# Editing a nanobody against Weissella methylenetetrahydrofolate reductase

The target is methylenetetrahydrofolate reductase from Weissella.

Target sequence: MEKTIKYSLEISTPATVGEQEDLIRQLQTLPRDEIEFIAITIGAGGSIELATPVLSFIQLLLECINVPIVPHVTGSHQTQAQVQELLRKLSGMGIQTVLAVRGDGEPNAFGHGDDLIRFIEKTGEFEVLGAAYPEGHPEDDNLQQTIQTVERKRLAGAKALMTQVVMDNHRLYQFQQALKTAQVSMPLIIGVMPYVQRERVIKMIQLTQVTPSPVVQGLLTQTDVNAFKSEGLALTIKQIVDLRKHGYSHIHLFCQNDIAVVSELFQGL

Starting nanobody, numbered sequentially: QVQLQESGGGLVQAGGSLRLSCAASGNTFSKKSMGWYRQAPGKEREFVAAINSRGRTTYADSVKGRFTISRDNAKNTVYLQMNSLKPEDTAVYYCASNYGSYWGQGTQVTVSS

In silico complex, binder last:
């Protein structure tokens, strides 16, 4: 019997209350049975004052959206005491799962991502998801270090790892094979971005340094906005179908608050 | 602002080899992904090969094993070594920076049977 793919979405807090209400109305139109959770970035900065607008929006989501909310938690630009206070607030709001991403900002409360995962696990309050980098984190010197990082995150208590955006499934499959060869067992949630705006895809590549597949690199030469969206959506669907055929059952969508595109994807799947 | 200039094209017999070069001017070459695309008459431009700033390479299936992309950051140059050339490799070859944000003028490669 073929497993049904489940999805999670990544959103960020809109700048205005009106935009927040619009985003919530759009989220409410999605088929709830297919959405495992909604992940939300808390943004850079370590102070509660900088996080307060995001926490207010999370509370609104909890009241209006009937799927789990998974905030990102980072060590960037803060102390361990500040991270602990944020975790206390999230637990008090009823958050049960967090995504631990060390972040690159200095000062950083943690040396490595597994340190942050362990710190959160010690609270006993959360399931912890971590991040995976199938093509290697910039700080990794080789594949060996990448695999060792996954094992450290597993030992620290990560329930699953969410991959950085995958723009070439073959590179994901090579990563999975390397984990298998090293006898490292870790559930993966596969990050995918809809290829619907050329400039956003290029910016994502620039930020993450992931390697787009030959077909995505071909798509990027399309300068007509409507043709790009049409062809890119078809490539996104083909990519997700290929992931399903390879046994992956949880896709995380980096949709950049574009819920209409998520709806279009679901209609084609 | 980036200017790209290809060189090394020409006429070659099937089975032969050519090495294309693309010199980049302007800003931060070492931080940019560089690639080669080609366009045969009456066809759409297609991806050939790319090399990112970390040295990771990607090849179209039709050229894998025959073509090699490389870069020399000291000379701001990207290369395409083309071996075992076939008549179907005949095209104008374009150097591109940043996934087609900037293009060179192209260089003609013609492979005769």
């Amino acid at each position: 019997m073929e497993k049904t793919i489940k999805y999670s979405l990544e959103i960020s807090t809109p700048a205005t209350v009106g935009e927040q209400e619009d985003l919530i109305r759009q989220l409410q139109t999605l088929p709830r049975d297919e959405i495992e959770f909604i992940a939300i970035t808390i943004g850079a900065g370590g102070s509660i004052e900088l996080a307060t607008p995001v926490l207010s929006f999370i509370q609104l989501l909890l009241e209006c959206i009937n799927v789990p909310i998974v905030p990102h938690v980072t060590g960037s630009h803060q102390t361990q005491a500040q991270v602990q206070e944020l975790l206390r607030k999230l637990s008090g709001m009823g958050i049960q799962t967090v995504l631990a991403v060390r972040g690159d900002g200095e000062p950083n409360a943690f040396g490595h991502g597994d340190d942050l995962i362990r710190f959160i696990e010690k609270t006993g309050e959360f399931e912890v998801l971590g991040a995976a980098y199938p093509e290697g984190h910039p700080e990794d010197d080789n594949l060996q270090q990448t695999i060792q990082t996954v094992e450290r995150k597993r030992l620290a208590g990560a329930k699953a790892l969410m991959t950085q955006v995958v723009m070439d499934n073959h590179r994901l499959y090579q990563f999975q094979q390397a984990l298998k060869t090293a006898q490292v067992s870790m559930p993966l949630i596969i990050g995918v971005m809809p290829y619907v705006q050329r400039e956003r895809v290029i910016k994502m590549i620039q930020l993450t340094q992931v390697t787009p597949s030959p077909v995505v690199q071909g798509l990027l030469t399309q300068t007509d906005v409507n043709a790009f969206k049409s062809e890119g959506l078809a490539l996104t669907i083909k990519q997700i179908v290929d992931l399903r055929k390879h046994g992956y059952s949880h896709i995380h969508l980096f949709c950049q608050n574009d819920i209409a595109v998520v709806s279009e994807l679901f209609q084609g799947l | 602002q980036v200017q790209l200039q290809e060189s090394g094209g020409g006429l070659v017999q099937a089975g032969g080899s050519l090495r294309l070069s693309c010199a980049a001017s302007g800003n931060t070459f070492s931080k940019k992904s560089m690639g080669w695309y080609r366009q045969a008459p009456g066809k759409e431009r297609e991806f050939v090969a790319a090399i990112n700033s970390r040295g990771r390479t990607t090849y179209a299936d039709s050229v894998k094993g025959r073509f090699t992309i490389s870069r020399d950051n000291a000379k701001n140059t990207v290369y395409l070594q083309m071996n075992s050339l076939k008549p179907e490799d005949t095209a104008v070859y374009y150097c591109a920076s940043n996934y087609g944000s900037y293009w060179g003028q192209g260089t003609q490669v013609t492979v005769s049977s």

All structures and binding effects described here are computational predictions rather than measurements.

## Design 1: Ser33→Val, Ser53→Leu, Tyr99→Phe

In the starting nanobody, our first reference, Ser33 (CDR1) has no steady contact and Ser53 (CDR2) hydrogen-bonds to target Gln209. Tyr99 (CDR3) rests against target Ile205, Pro212, Gln217 and Leu220.

Predicted affinity rises, and this design becomes the reference. Val33 remains unengaged, while Leu53 leans on Gln209. Phe99 keeps the tyrosine's contacts, adding target Ile202 and a backbone hydrogen bond to target Arg198. This largely nonpolar patch may prefer a ring without a hydroxyl, though no edit is isolated.

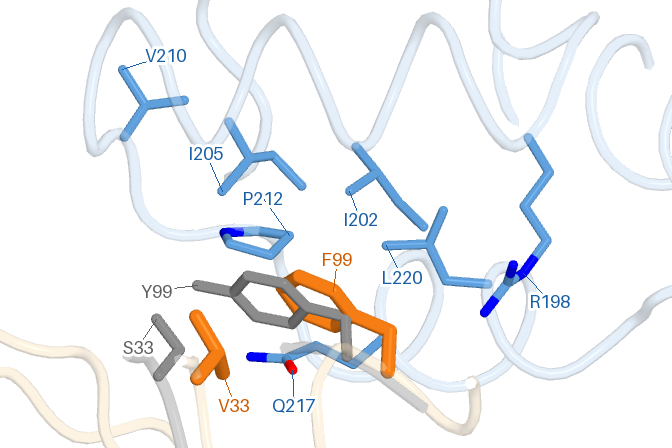
Tyr99→Phe and Ser33→Val with target Arg198, Ile202, Ile205 and Leu220, showing old side chains in gray, new ones in orange and target residues in blue. In every panel, a dashed line is a polar contact in that particular model; only those that persist from model to model count as bonds in the text.

## Design 2: Arg54→Leu, Phe99→Trp, Gly100→Asp

Arg54 in CDR2 grazes target Pro138 and Gln209. Phe99 occupies the nonpolar patch, and neighboring Gly100 brushes target Arg198.

The design comes out far behind in the prediction, with no reliable pose. Tryptophan may be too large for the patch, or aspartate may disturb a loop that relies on glycine's flexibility.

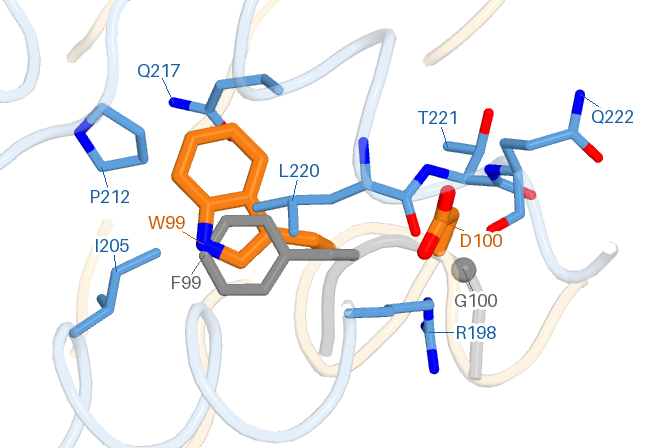
Phe99→Trp and Gly100→Asp on the earlier pose, with target Arg198, Ile205 and Leu220.

## Design 3: Arg54→Leu

The nanobody's Arg54, in marginal contact with target Pro138 and Gln209, is now changed alone.

This design outperforms the reference in silico and replaces it. Leu54 settles against Gln209, suggesting that a compact nonpolar side chain fits better than a long charged one. Design 2's setback therefore probably stems from its CDR3 edits.

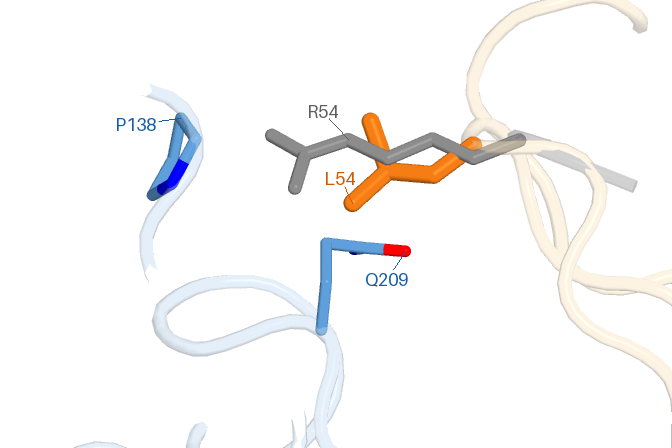
Arg54→Leu with target Pro138 and Gln209.

## Design 4: Leu53→Phe, Arg56→Tyr, Gly100→Asn

Leu53 lies against target Gln209, and Gly100 skims target Arg198. Arg56 in CDR2 forms a salt bridge with target Glu135 and hydrogen-bonds to the backbones of Glu135 and Gln209.

Predicted affinity falls, and the pose shifts. Phe53 meets target Gly136, His137 and Pro138, Tyr56 meets target Glu135, Leu143 and Arg171, and Asn100 finds no steady partner. The new aromatic contacts apparently cannot offset losing arginine's bonds and framework packing on target Pro214 and Thr221.

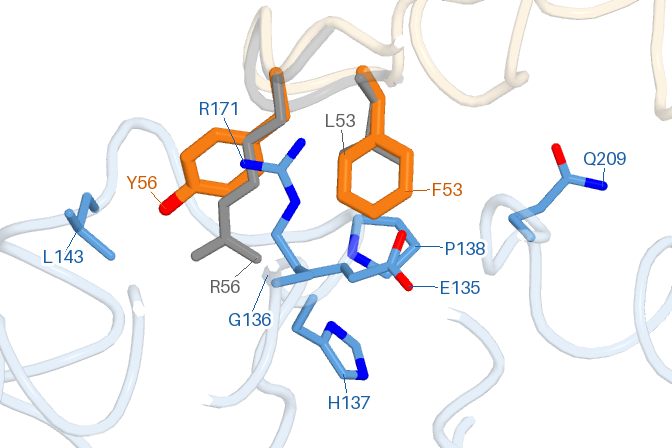
Arg56→Tyr and Leu53→Phe near target Glu135, Pro138 and Arg171, with the old binder laid onto the new pose.

## Design 5: Ala50→Asn, Leu53→Ala, Arg56→Lys

Within CDR2, Ala50 hardly reaches target Gln217, Leu53 contacts target Gln209, and Arg56 bonds to target Glu135 and Gln209.

The combination underperforms in silico. Asn50 hydrogen-bonds to Gln217 and Ala53 still contacts Gln209. Lys56 keeps the salt bridge but not the backbone hydrogen bonds, so charge alone may not substitute for arginine. Nanobody Tyr37, Phe47 and Thr57 also lose contacts.

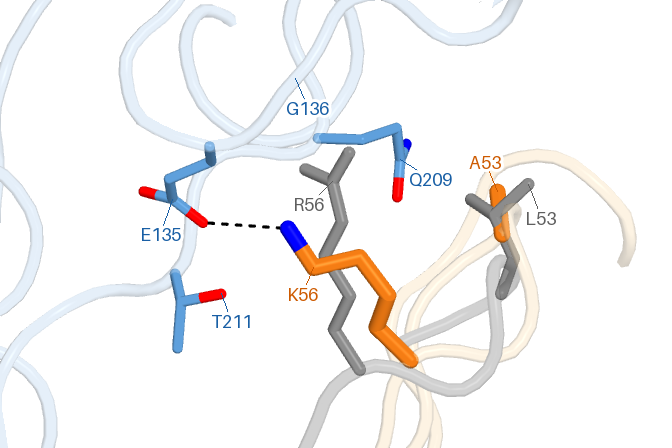
Arg56→Lys and Leu53→Ala with target Glu135 and Gln209.

## Design 6: Leu53→Tyr, Phe99→His, Ser101→Tyr

Leu53 touches target Gln209, Phe99 covers the nonpolar patch, and Ser101 in CDR3 hydrogen-bonds to target Arg198.

Predicted affinity falls sharply, and no dependable pose emerges. Histidine may be too polar for the patch, and either tyrosine could crowd its site.

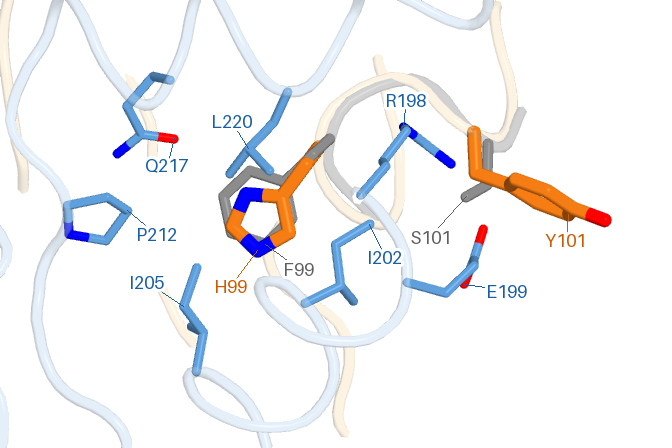
Phe99→His and Ser101→Tyr on the earlier pose, with target Arg198, Ile202 and Ile205.

## Design 7: Arg56→Ser, Thr57→Asn, Phe99→Met

Arg56 pairs with target Glu135, the backbone of Thr57 bonds to target Arg171, and Phe99 sits by target Ile205.

The design underperforms heavily in silico, its placement uncertain. Serine lacks arginine's reach and methionine lacks a flat ring, so both loops may lose their hold.

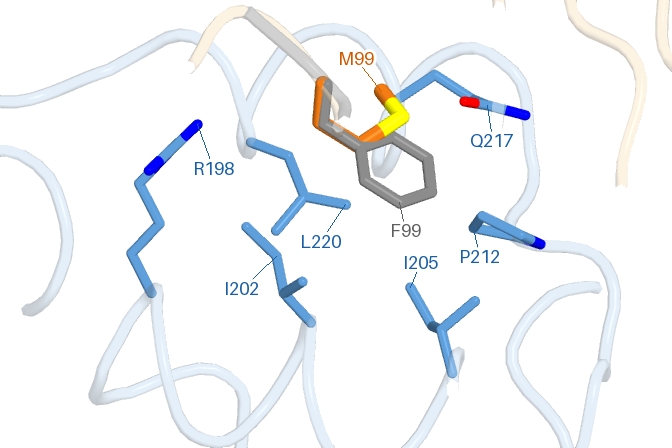
Phe99→Met on the earlier pose, with target Ile202, Ile205 and Leu220.

## Design 8: Leu53→Asn, Thr58→Gln, Ser101→Trp

In CDR2, Leu53 rests on target Gln209 and Thr58 on target Pro214, while Ser101 bonds to target Arg198.

This set lands far behind in the prediction, without a trustworthy pose. Polar amides may pack poorly at the CDR2 sites, and tryptophan is much bulkier than the serine it replaces.

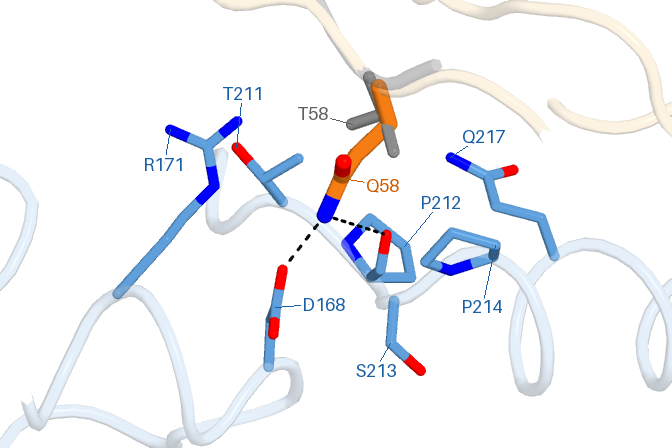
Thr58→Gln with target Pro212, Pro214 and Gln217.

## Design 9: Arg56→Gln, Thr58→Asp, Asn98→Tyr

Arg56 engages target Glu135, Thr58 contacts target Pro214, and Asn98 in CDR3 bonds through its backbone to target Arg198.

Predicted affinity drops steeply, and the pose is unresolved. Possible causes include losing arginine's bonds and placing a charge against proline's nonpolar ring.

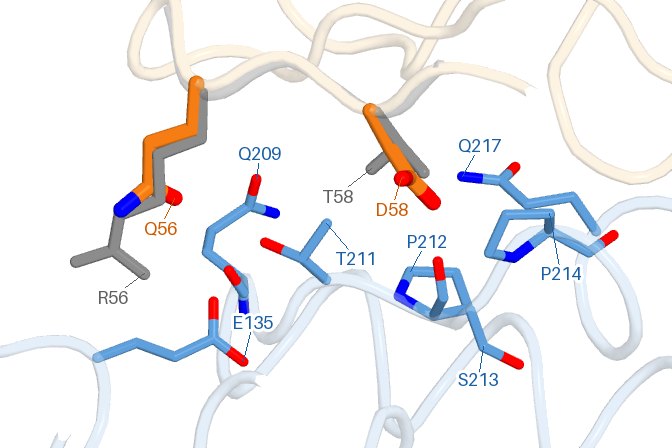
Arg56→Gln and Thr58→Asp on the earlier pose, with target Glu135 and Pro214.

## Design 10: Asn52→Gly, Thr57→Ile, Gly100→Arg

Asn52 in CDR2 hydrogen-bonds to the backbone of target Gln209. Thr57 bonds to target Arg171, and Gly100 lies near target Arg198.

The design comes out far behind in the prediction and docks differently. Gly52 grazes the target's C-terminus, Ile57 has no steady contact, and Arg100 pairs with target Glu264, close to the like-charged Lys229. Losing Asn52's bond or bringing a positive charge near Arg198 may disfavor the original site.

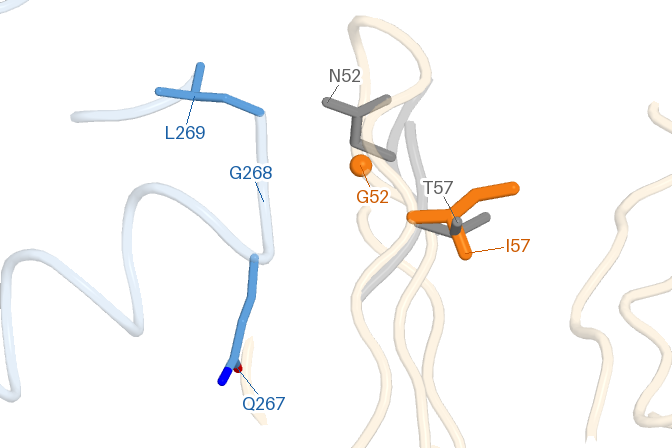
Asn52→Gly and Thr57→Ile with target Gln267, Gly268 and Leu269, the old binder laid onto the new pose.

## Design 11: Leu53→Ser, Leu54→Ile, Arg56→Met

Both leucines lie against target Gln209, and Arg56 links that residue's backbone with target Glu135.

In silico, the design underperforms by a wide margin and has no convincing pose. Methionine is long but cannot reproduce arginine's hydrogen bonds, and the other edits may loosen packing around Gln209.

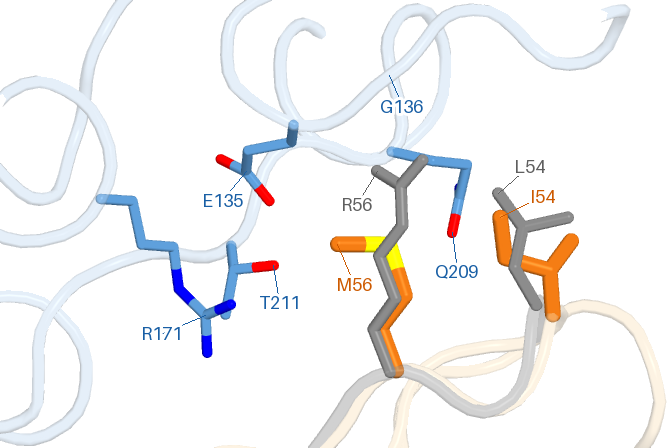
Arg56→Met and Leu54→Ile on the earlier pose, with target Glu135 and Gln209.

## Design 12: Asn52→Tyr, Leu53→Val, Thr58→Asp

Asn52 and Leu53 both contact target Gln209, while Thr58 touches target Pro214.

Predicted affinity is far lower, with no clear placement. Tyrosine may not fit where asparagine bonds. Asp58 also appears in design 9, making it a suspect, though it is never tested alone.

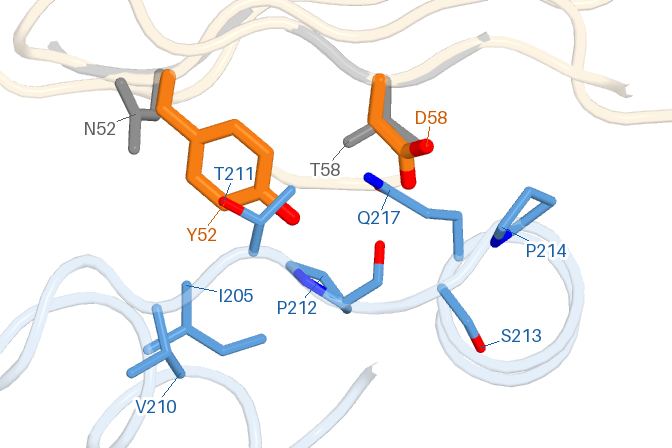
Thr58→Asp and Asn52→Tyr on the earlier pose, with target Thr211, Pro212 and Pro214.

## Design 13: Asn52→Trp, Arg56→Leu, Phe99→Val

Asn52 and Arg56 hydrogen-bond to the target's backbone at Gln209, and Phe99 spans the nonpolar patch.

The result is far behind in the prediction and lacks a credible pose. The CDR2 edits probably remove those bonds, while valine may be too short to cover the patch.

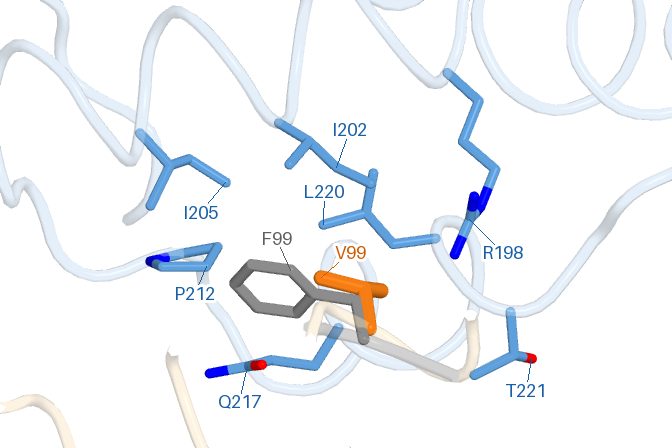
Phe99→Val on the earlier pose, with target Ile202, Ile205 and Leu220.

## Design 14: Ser101→Ile

This single edit replaces the nanobody serine that hydrogen-bonds to target Arg198.

Predicted affinity falls. Ile101 only grazes Arg198, and nanobody Asn98 loses its backbone bond to the same residue. Isoleucine's side chain cannot accept a hydrogen bond, which suggests that this position benefits from a polar partner for the arginine.

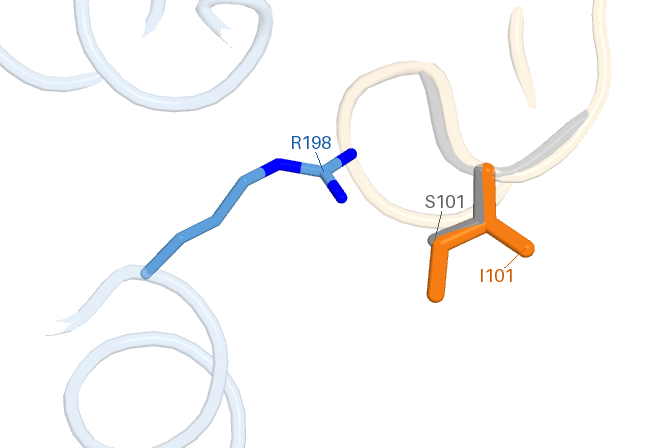
Ser101→Ile with target Arg198.

## Design 15: Asn52→Ser, Arg56→Ile, Ser101→Gly

Asn52 bonds to target Gln209, Arg56 to target Glu135 and Gln209, and Ser101 to target Arg198.

The design underperforms severely in silico, and its pose is indeterminate. Each edit shortens or removes a hydrogen-bonding side chain, plausibly weakening both loops' attachment.

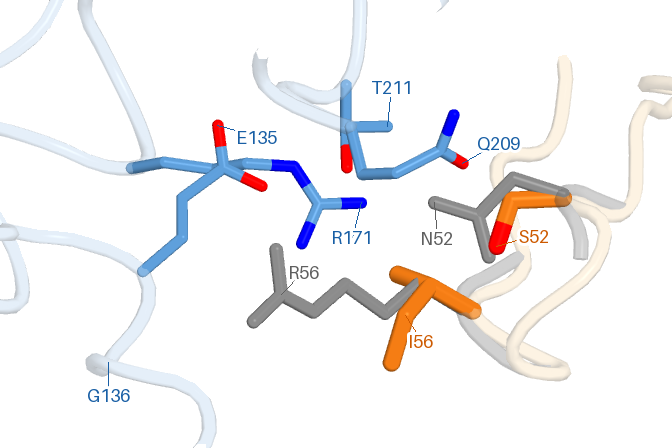
Arg56→Ile and Asn52→Ser on the earlier pose, with target Glu135 and Gln209.

## Design 16: Gly55→Arg, Thr58→Val, Ser101→Asn

Gly55 in CDR2 has no steady contact, Thr58 rests on target Pro214, and Ser101 bonds to target Arg198.

The design comes out ahead in the prediction and becomes the reference. Arg55 finds no lasting partner, Val58 covers Pro214 and target Gln217, and Asn101 keeps the bond to Arg198. Replacing threonine's hydroxyl with a methyl may improve packing, but the edits are not separated.

Nearby, nanobody Asn52 gains packing on target Gln209 and Leu54 on target Pro138, while Leu53 trades its packing for a backbone bond to Gln209. Arg56 loses its salt bridge and Asn98 its bond to Arg198, so neither interaction seems essential.

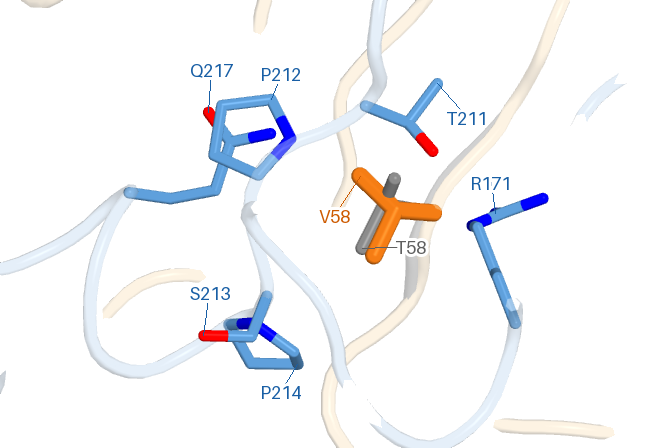
Thr58→Val with target Pro214 and Gln217.

## Design 17: Ala50→Pro, Tyr59→Leu, Asn101→Asp

In CDR2, Ala50 and Tyr59 lightly touch target Gln217 and Pro214, respectively. Asn101 hydrogen-bonds to target Arg198.

Predicted affinity falls a long way. Pro50 presses on Gln217, Leu59 has no steady contact, and Asp101 forms a salt bridge with Arg198. Framework Tyr37 loses its bond to Gln217, and Trp103 its packing on target Thr221. The contacts do not readily explain so large a drop, although proline might distort the strand leading into CDR2.

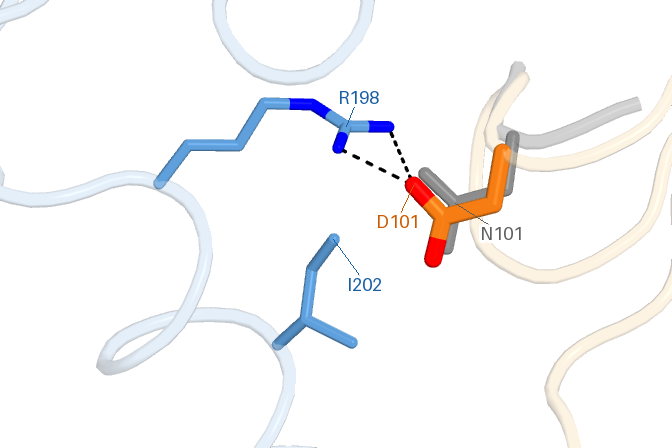
Asn101→Asp with target Arg198 and Ile202.

## The final design

Design 16 is the best overall, far ahead of the start in the prediction and with a confidently modelled interface. It carries Ser33→Val, Ser53→Leu, Arg54→Leu, Gly55→Arg, Thr58→Val, Tyr99→Phe and Ser101→Asn.

Final sequence: QVQLQESGGGLVQAGGSLRLSCAASGNTFSKKVMGWYRQAPGKEREFVAAINLLRRTVYADSVKGRFTISRDNAKNTVYLQMNSLKPEDTAVYYCASNFGNYWGQGTQVTVSS

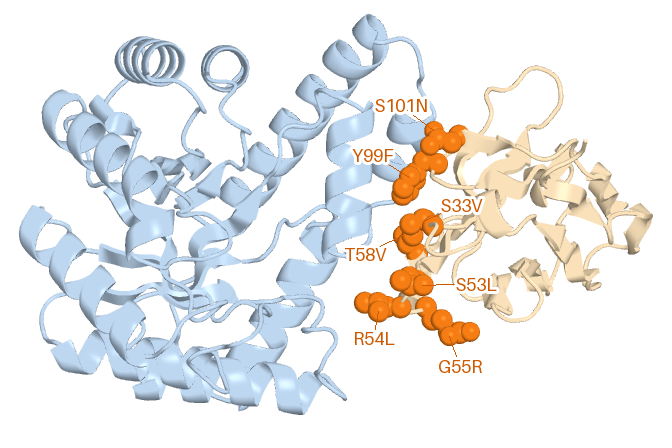
The final complex, with the target pale blue, the nanobody pale orange and side chains that differ from the start as orange spheres.

## What this target wants from a binder

The predictions favor phenylalanine at nanobody position 99, against target Ile202, Ile205, Pro212, Gln217 and Leu220. Nearby, they favor glycine at 100 and a small, neutral hydrogen-bonding residue, asparagine or serine, at 101 facing target Arg198.

In CDR2, they favor Asn52 and Arg56 for hydrogen bonds to the target's backbone at Gln209 and, for Arg56, Glu135 and Gly136. Leucine suits positions 53 and 54 beside target Gln209, and valine suits 58 against target Pro214. Thr57's backbone bond to target Arg171, Asn98's bond to target Gln206, and framework Tyr37, Phe47 and Trp103 along target Pro214, Gln217 and Thr221 complete the interface.

The predictions disfavor replacing Asn52, Arg56, Phe99 or Gly100, placing longer polar or acidic side chains at 58, and putting bulky hydrophobic ones at 101. Only Arg54→Leu and Ser101→Ile are tested alone, so the other preferences are inferences from combined edits.